# Editing a minibinder against a Streptomyces AMP-binding protein

The binder covered a largely hydrophobic surface of a Streptomyces AMP-binding protein, where helices rich in leucine and tyrosine lie beside a short strand and several loops.

The target sequence, possibly a single domain of the protein: MPLAWPKNMPPSLDIPTAGADALLAGAARAYPGRLALLDGEESLTLAELHTAALRVAGGLRRRGLEPGDAVAPHMPHTYWYVVAYYGALCAGLAVAPVNPAQPAAPLRTQLTDCGAKAVFTHPANAVVLAEAAPGTIRLVVHVPGTVAGPAPEGAALPAGSVPLAQLPAGEPLEGCTRQRRGDDGH

The starting design, a 68-residue minibinder: MESTMSAKKPRFEQSIKQDDPEDQRGAKLLAISFAAHFANNPFVDPEEREEAREYLEKLLREYQEKFG

Predicted complex (target, then binder):
């Protein structure tokens, strides 16, 4: 059941992380036209953010990610970061953020340690990911964006990387991921 | 290389911030939800979790002052 956001939040409360996707669903239902994200000239309302998250979730699941798998955002905190984060939560995945500015060796260690099976990356950070990614990464998704300044030599995305726009192809998940074909563990 | 988004502000605030005061309630609720999830995410290293908690406390104060 989606939680309604309380009117009077207590200070210093440990807010449960369970249901963050349900909170987005509730906010989108209550305030669908309110602006949720603004990033330069790009904006999303709460309803648009929720729809985008559900489409990403469907795309991740169709590409073989299962509830409990970890995905790693490896990119700056743009509104695409929020879309990817909530999309993973809506798919029942764990989100293991990694610092996009770190060198390949510590990045490889982080990705190995969290067991990430997918990475969301930005073209500006993708070169280090191509060097760092352990063999357990089954999916790399790149968000929209341009590389500021001259592209690094071989500013190629990791082989087989999928543009974020291609994840929504097909139907979004119905609601949050707690209700699906019996492989929902979260 | 210049990192334009992450160098200026806490990561969560840039992703959620809005200019319109009438839209701020929804954006604040979403930012609070995101910061809370991040602050309690075991995959986030402890220093980043603590930064997220400090940000969450700031957001809760702002919410209570404006909408409480």
């Amino acid at each position: 059941m989606p939680l309604a956001w309380p009117k009077n939040m207590p200070p210093s409360l440990d807010i449960p992380t369970a249901g963050a996707d349900a909170l987005l669903a509730g906010a989108a239902r209550a305030y669908p036209g309110r602006l949720a994200l603004l990033d330069g000239e790009e904006s999303l309302t709460l309803a648009e953010l929720h729809t985008a998250a559900l489409r990403v979730a469907g795309g991740l699941r169709r590409r073989g990610l299962e509830p409990g798998d970890a995905v790693a955002p490896h990119m700056p905190h743009t509104y695409w970061y929020v879309v990817a984060y909530y999309g993973a939560l809506c798919a029942g995945l764990a989100v293991a953020p990694v610092n996009p500015a770190q060198p390949a060796a510590p990045l490889r260690t982080q990705l190995t340690d969290c067991g990430a099976k997918a990475v969301f990356t930005h073209p500006a950070n993708a070169v280090v990911l191509a060097e760092a990614a352990p063999g357990t990464i089954r999916l790399v998704v790149h968000v929209p964006g341009t590389v500021a300044g001259p592209a690094p030599e071989g500013a190629a995305l990791p082989a087989g990387s999928v543009p974020l726009a291609q994840l929504p192809a097909g139907e979004p998940l119905e609601g949050c991921t707690r209700q699906r074909r019996g492989d929902d563990g979260h | 290389m210049e990192s334009t988004m992450s160098a200026k502000k806490p990561r969560f605030e840039q992703s959620i911030k809005q200019d319109d005061p009438e839209d701020q309630r929804g954006a604040k609720l979403l930012a609070i939800s995101f910061a809370a999830h991040f602050a309690n995410n075991p995959f986030v290293d402890p220093e980043e979790r603590e930064e997220a908690r400090e940000y969450l406390e700031k957001l809760l104060r702002e919410y209570q002052e404006k909408f409480g």

All structures and binding effects came from structure prediction, so they are presumably sensible estimates but not measurements. Each trial edited the best design so far, called the reference.

## Trial 1. Position 64

Glutamate was put in place of Gln64, in the binder's third helix. The starting design had no reliable placement on the target, so its contacts were unknown. The edit was predicted to be neutral and was not kept. Glu64 made no lasting contact.

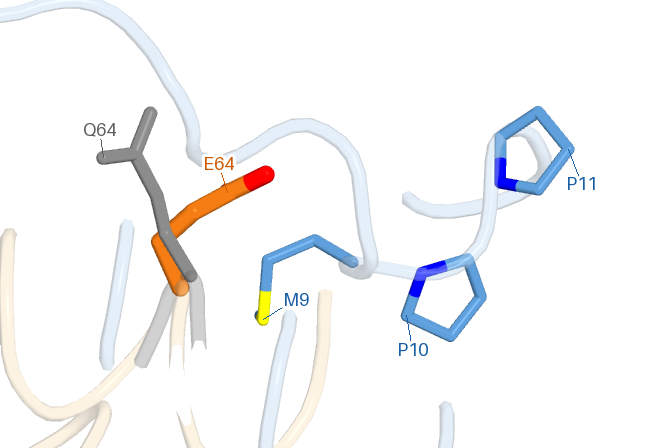
Glutamate (orange) in place of Gln64 (gray), with target Met9, Pro10 and Pro11 (blue). The close-ups each come from a single predicted structure, whose polar contacts are dashed; a bond that most other predictions lack is treated as absent in the text.

## Trial 2. Position 32

The binder's second helix received valine in place of Ile32, whose partners were likewise unknown. Predicted affinity hardly changed, and isoleucine stayed. Removing a methylene group left the binding mode unresolved.

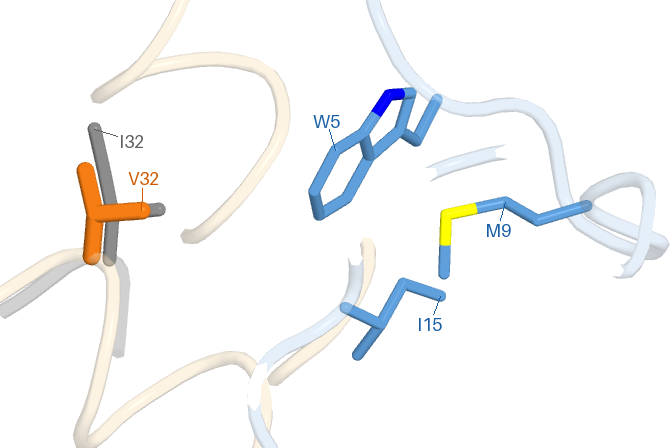
Valine in place of Ile32, with target Trp5, Met9 and Ile15.

## Trial 3. Positions 32 and 44

Tyrosines were put in place of binder Ile32 and loop residue Val44, neither with known contacts. The pair was predicted to be deleterious and was dropped. With placement still uncertain, neither ring could be singled out as the cause.

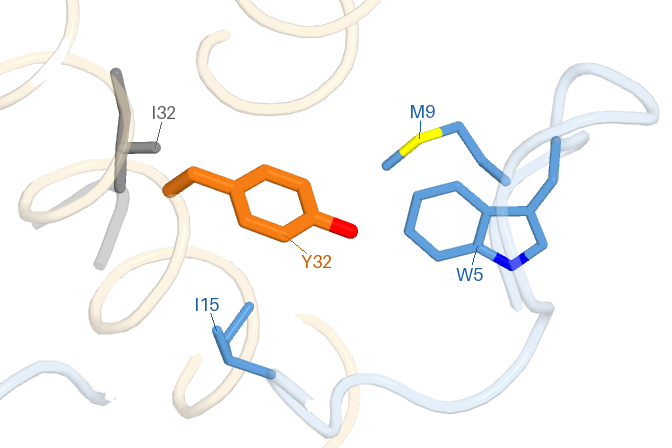
Tyrosine in place of Ile32, with target Trp5, Met9 and Ile15.

## Trial 4. Position 14

Lysine went in place of Gln14, in the first helix of the still unplaced binder. Predicted affinity increased, and this variant became the reference. Lys14 had no consistent partner on the target, so direct contacts did not explain the gain.

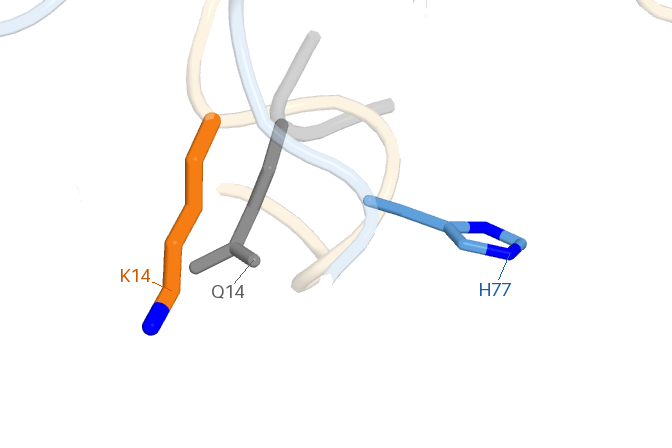
Lysine in place of Gln14, with target His77.

## Trial 5. Position 26

The edit was tryptophan in place of Gly26, a second-helix residue that grazed target Leu35 and Leu46. The variant was predicted to bind worse and was discarded. It could no longer be placed reliably, perhaps because the helix ran too close to the target to admit an indole ring.

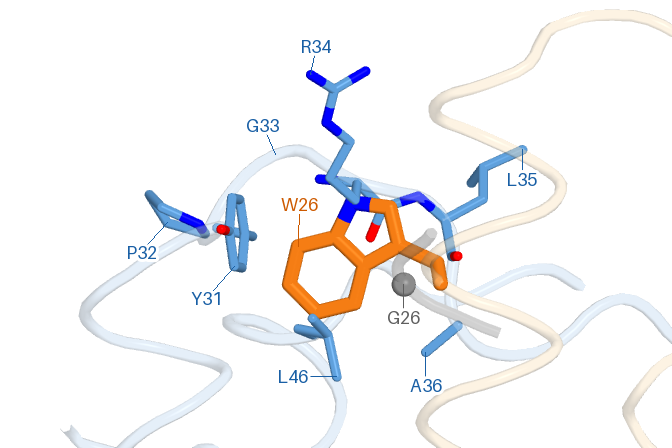
Tryptophan in place of Gly26, overlaid on the reference pose, with target Tyr31, Arg34, Leu35, Ala36 and Leu46.

## Trial 6. Position 18

Leucine was tried in place of Gln18, a first-helix residue without a regular target partner. Predicted affinity was probably lower, so glutamine remained. Leu18 lay against target Leu35 and binder Phe12 reached target Val82, but the binder shifted and its Tyr63 left target Met9. The new hydrophobic contacts may not have repaid that rearrangement.

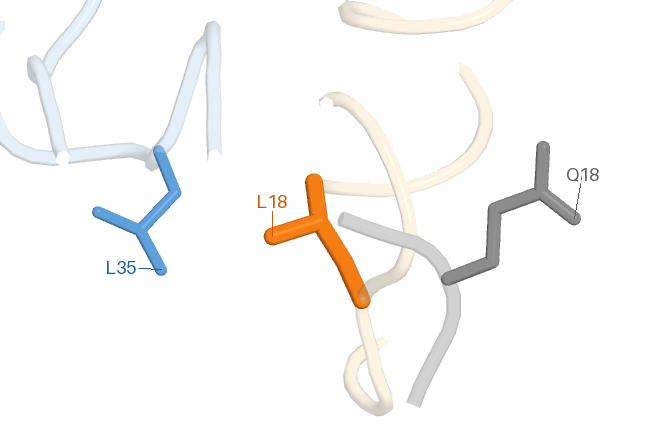
Leucine in place of Gln18, with target Leu35.

## Trial 7. Position 37

Phenylalanine went in place of second-helix His37, which nestled among target Ala20, Tyr85 and Leu89 and hydrogen-bonded to that tyrosine. The edit was predicted to destabilize the complex severely and was rejected. No dependable binding mode remained. Phenylalanine is larger and lacks histidine's ring nitrogens, suggesting that this site favored a compact ring able to hydrogen-bond.

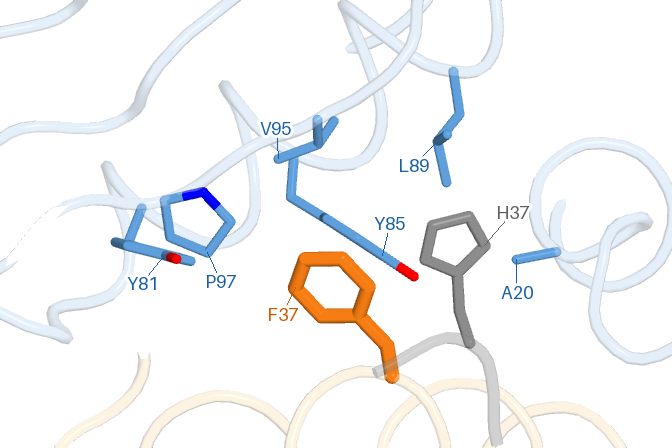
Phenylalanine in place of His37, with target Ala20, Tyr85 and Leu89.

## Trial 8. Position 27

The second helix received methionine in place of Ala27, which only brushed target Leu35 and Ala36. This was predicted to be beneficial, and the edit joined the reference. Met27 rested against both residues and formed a backbone-to-backbone hydrogen bond with target Leu35. The binder shifted, parting its Tyr63 from target Met9. In this setting, the longer nonpolar side chain may have helped seat the helix beside the target strand, although the hydrogen bond itself required no particular side chain.

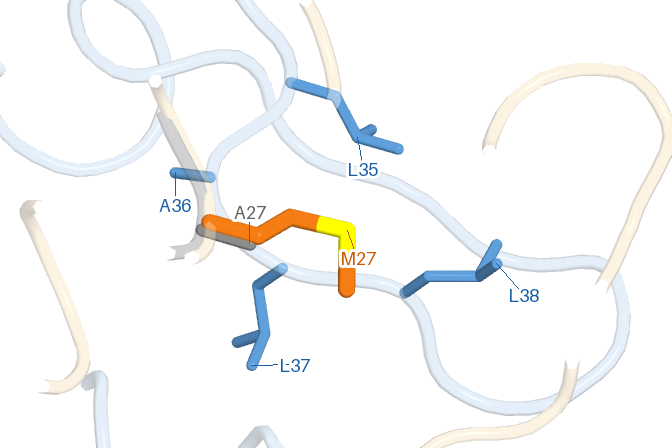
Methionine in place of Ala27, with target Leu35, Ala36, Leu37 and Leu38.

## Trial 9. Position 43

Lysine was put in place of Phe43, a binder loop residue lying against target Ala96 and Cys114. Predicted affinity decreased sharply, and phenylalanine was retained. The variant had no well-defined placement, probably because a flexible, charged side chain was a poor cover for this nonpolar patch.

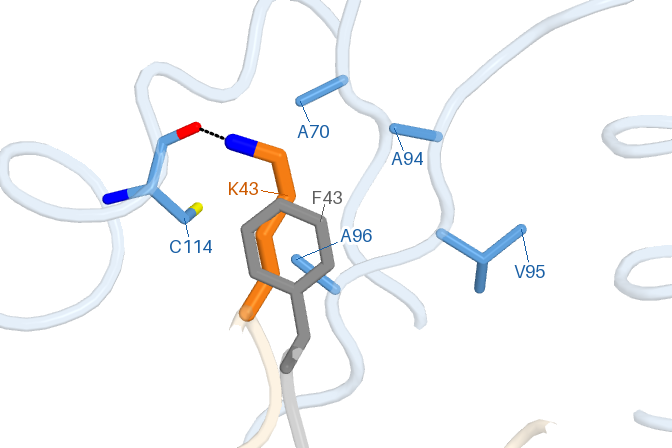
Lysine in place of Phe43, with target Ala94, Val95, Ala96 and Cys114.

## Trial 10. Positions 10 and 11

The binder's first helix received arginine in place of Pro10 and tryptophan in place of Arg11. Neither original residue consistently touched the target. Together the edits were predicted to stabilize the complex greatly, and both were carried forward.

Trp11 settled among target Leu37, Asp39, His77, Thr78, Tyr79 and Val82, hydrogen-bonding to Asp39, while Arg10 found no steady partner. Binder Lys8 and Phe12 engaged target Tyr81 and His77, respectively, whereas binder Glu22 and Asp23 lost their respective contacts with target Arg34 and Leu35. An indole offers a broad nonpolar face and an NH donor, which plausibly suited this mixed pocket. Removing proline may also have steadied the helix, and neither edit was tested alone.

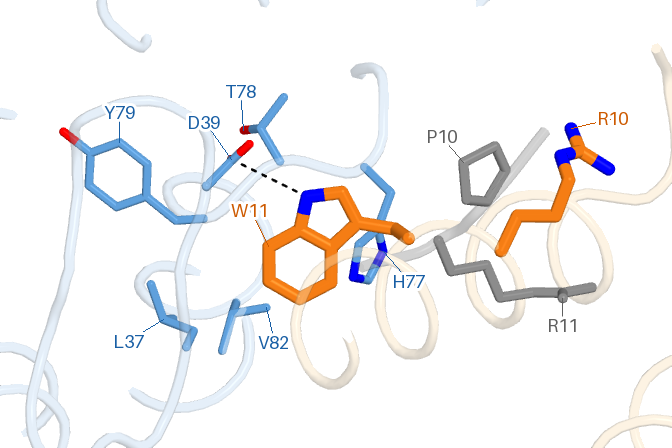
Arginine in place of Pro10 and tryptophan in place of Arg11, with target Leu37, Asp39, His77, Thr78, Tyr79 and Val82.

## Trial 11. Positions 36 and 38

In the binder's second helix, leucine went in place of Ala36, which had no persistent contact, and glutamate in place of Phe38, which touched target Tyr85 and Pro97. The variant was predicted to bind about equally well, so the reference stood. Leu36 reached target Trp5, and Glu38 lost target Pro97 but still lay against Tyr85, adding a hydrogen bond. Either gains offset losses or neither edit mattered much.

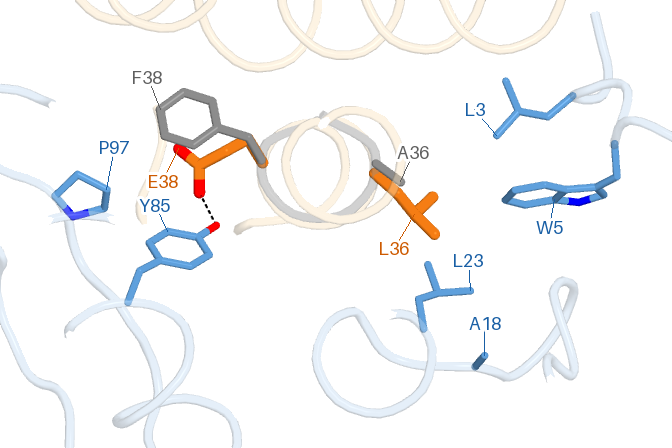
Leucine in place of Ala36 and glutamate in place of Phe38, with target Trp5, Tyr85 and Pro97.

## Trial 12. Position 34

Leucine was tried in place of second-helix Phe34, whose ring met target His77, Tyr81 and Tyr85. Predicted affinity was lower, and the edit was dropped. The backbone hydrogen bond to target Tyr86 survived, but the ring contacts vanished, and binder Phe12 lost target His77. Leucine apparently could not fill this aromatic cluster, and new contacts at the binder's amino terminus did not compensate.

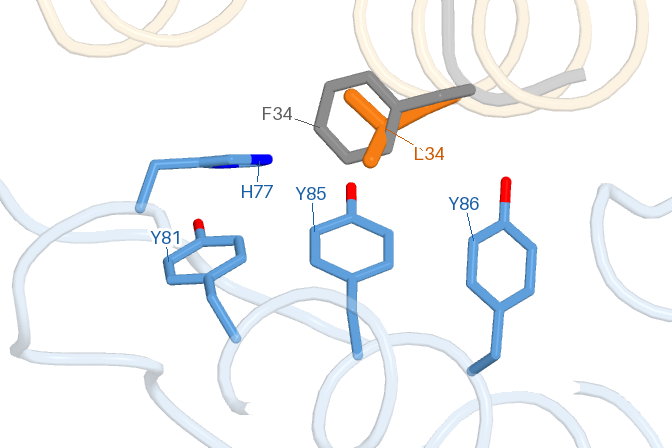
Leucine in place of Phe34, with target His77, Tyr81, Tyr85 and Tyr86.

## Trial 13. Position 57

The third helix received alanine in place of Glu57, which leaned on target Leu3. With predicted affinity essentially unchanged, glutamate stayed. Alanine lost the contact, which therefore seemed to contribute little.

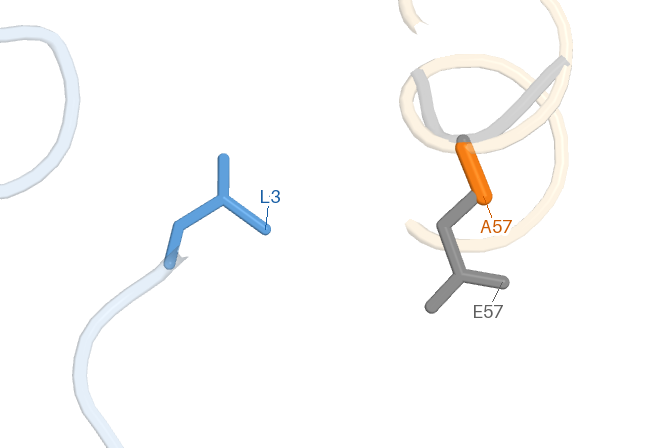
Alanine in place of Glu57, with target Leu3.

## Trial 14. Position 27

Alanine returned in place of binder Met27, which by now lay along target Leu35 through Leu38. The reversal was predicted to be neutral, and the reference kept methionine. Ala27 gave up that packing but preserved the backbone hydrogen bond to target Leu35, while neighboring contacts rearranged. Methionine's earlier advantage may have become redundant once the first helix was anchored.

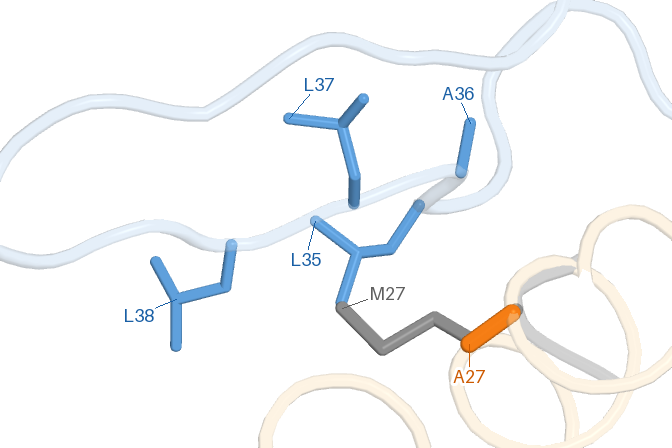
Alanine in place of Met27, with target Leu35, Ala36, Leu37 and Leu38.

## Trial 15. Position 30

Tyrosine went in place of second-helix Leu30, which sat among target Ala36, Leu37, Leu49, Val82 and Tyr86. The variant was predicted to bind far worse and was discarded. Tyr30 kept all those partners except Leu37, but the binder moved, and its Phe12 and Phe34 both left target His77. The longer, hydroxyl-bearing ring probably overfilled this hydrophobic pocket.

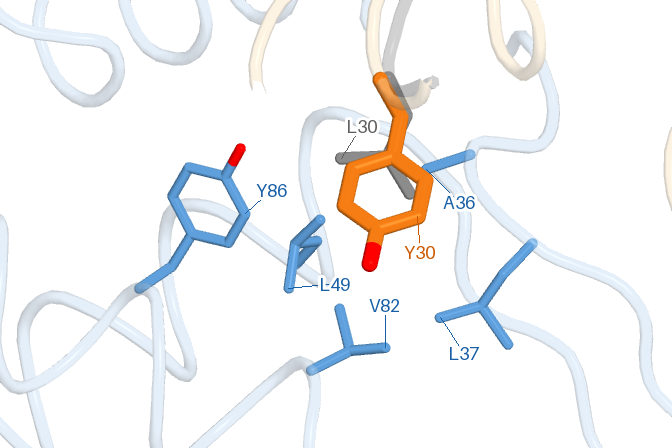
Tyrosine in place of Leu30, with target Ala36, Leu37, Leu49, Val82 and Tyr86.

## The resulting design

The best design was the reference established in trial 10: MESTMSAKKRWFEKSIKQDDPEDQRGMKLLAISFAAHFANNPFVDPEEREEAREYLEKLLREYQEKFG

It carried Arg10, Trp11, Lys14 and Met27, had a confidently modelled interface, and was predicted to bind far better than the starting design.

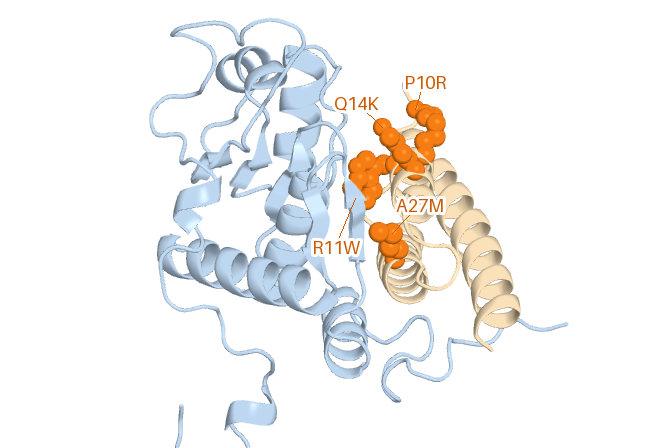
The final complex, with the target pale blue, the binder pale orange and side chains that differ from the start as orange spheres.

## What this target wants

The predictions favored a second helix fitted closely to the target: very little bulk at binder position 26, leucine in the hydrophobic pocket at 30, an aromatic ring at 34 and a hydrogen-bonding histidine at 37. On either side, they favored a nonpolar ring at 43 and tryptophan at 11, the latter tested only alongside arginine at 10.

Lysine at 14 was predicted to help without an evident contact, while methionine at 27 helped early and later appeared dispensable. Positions 57 and 64 tolerated the edits tried, as did 36 and 38 together. The predictions argued against large rings at 26 or 30, replacing the ring at 34 with leucine, removing the polar ring atoms at 37, and putting lysine's charge at 43.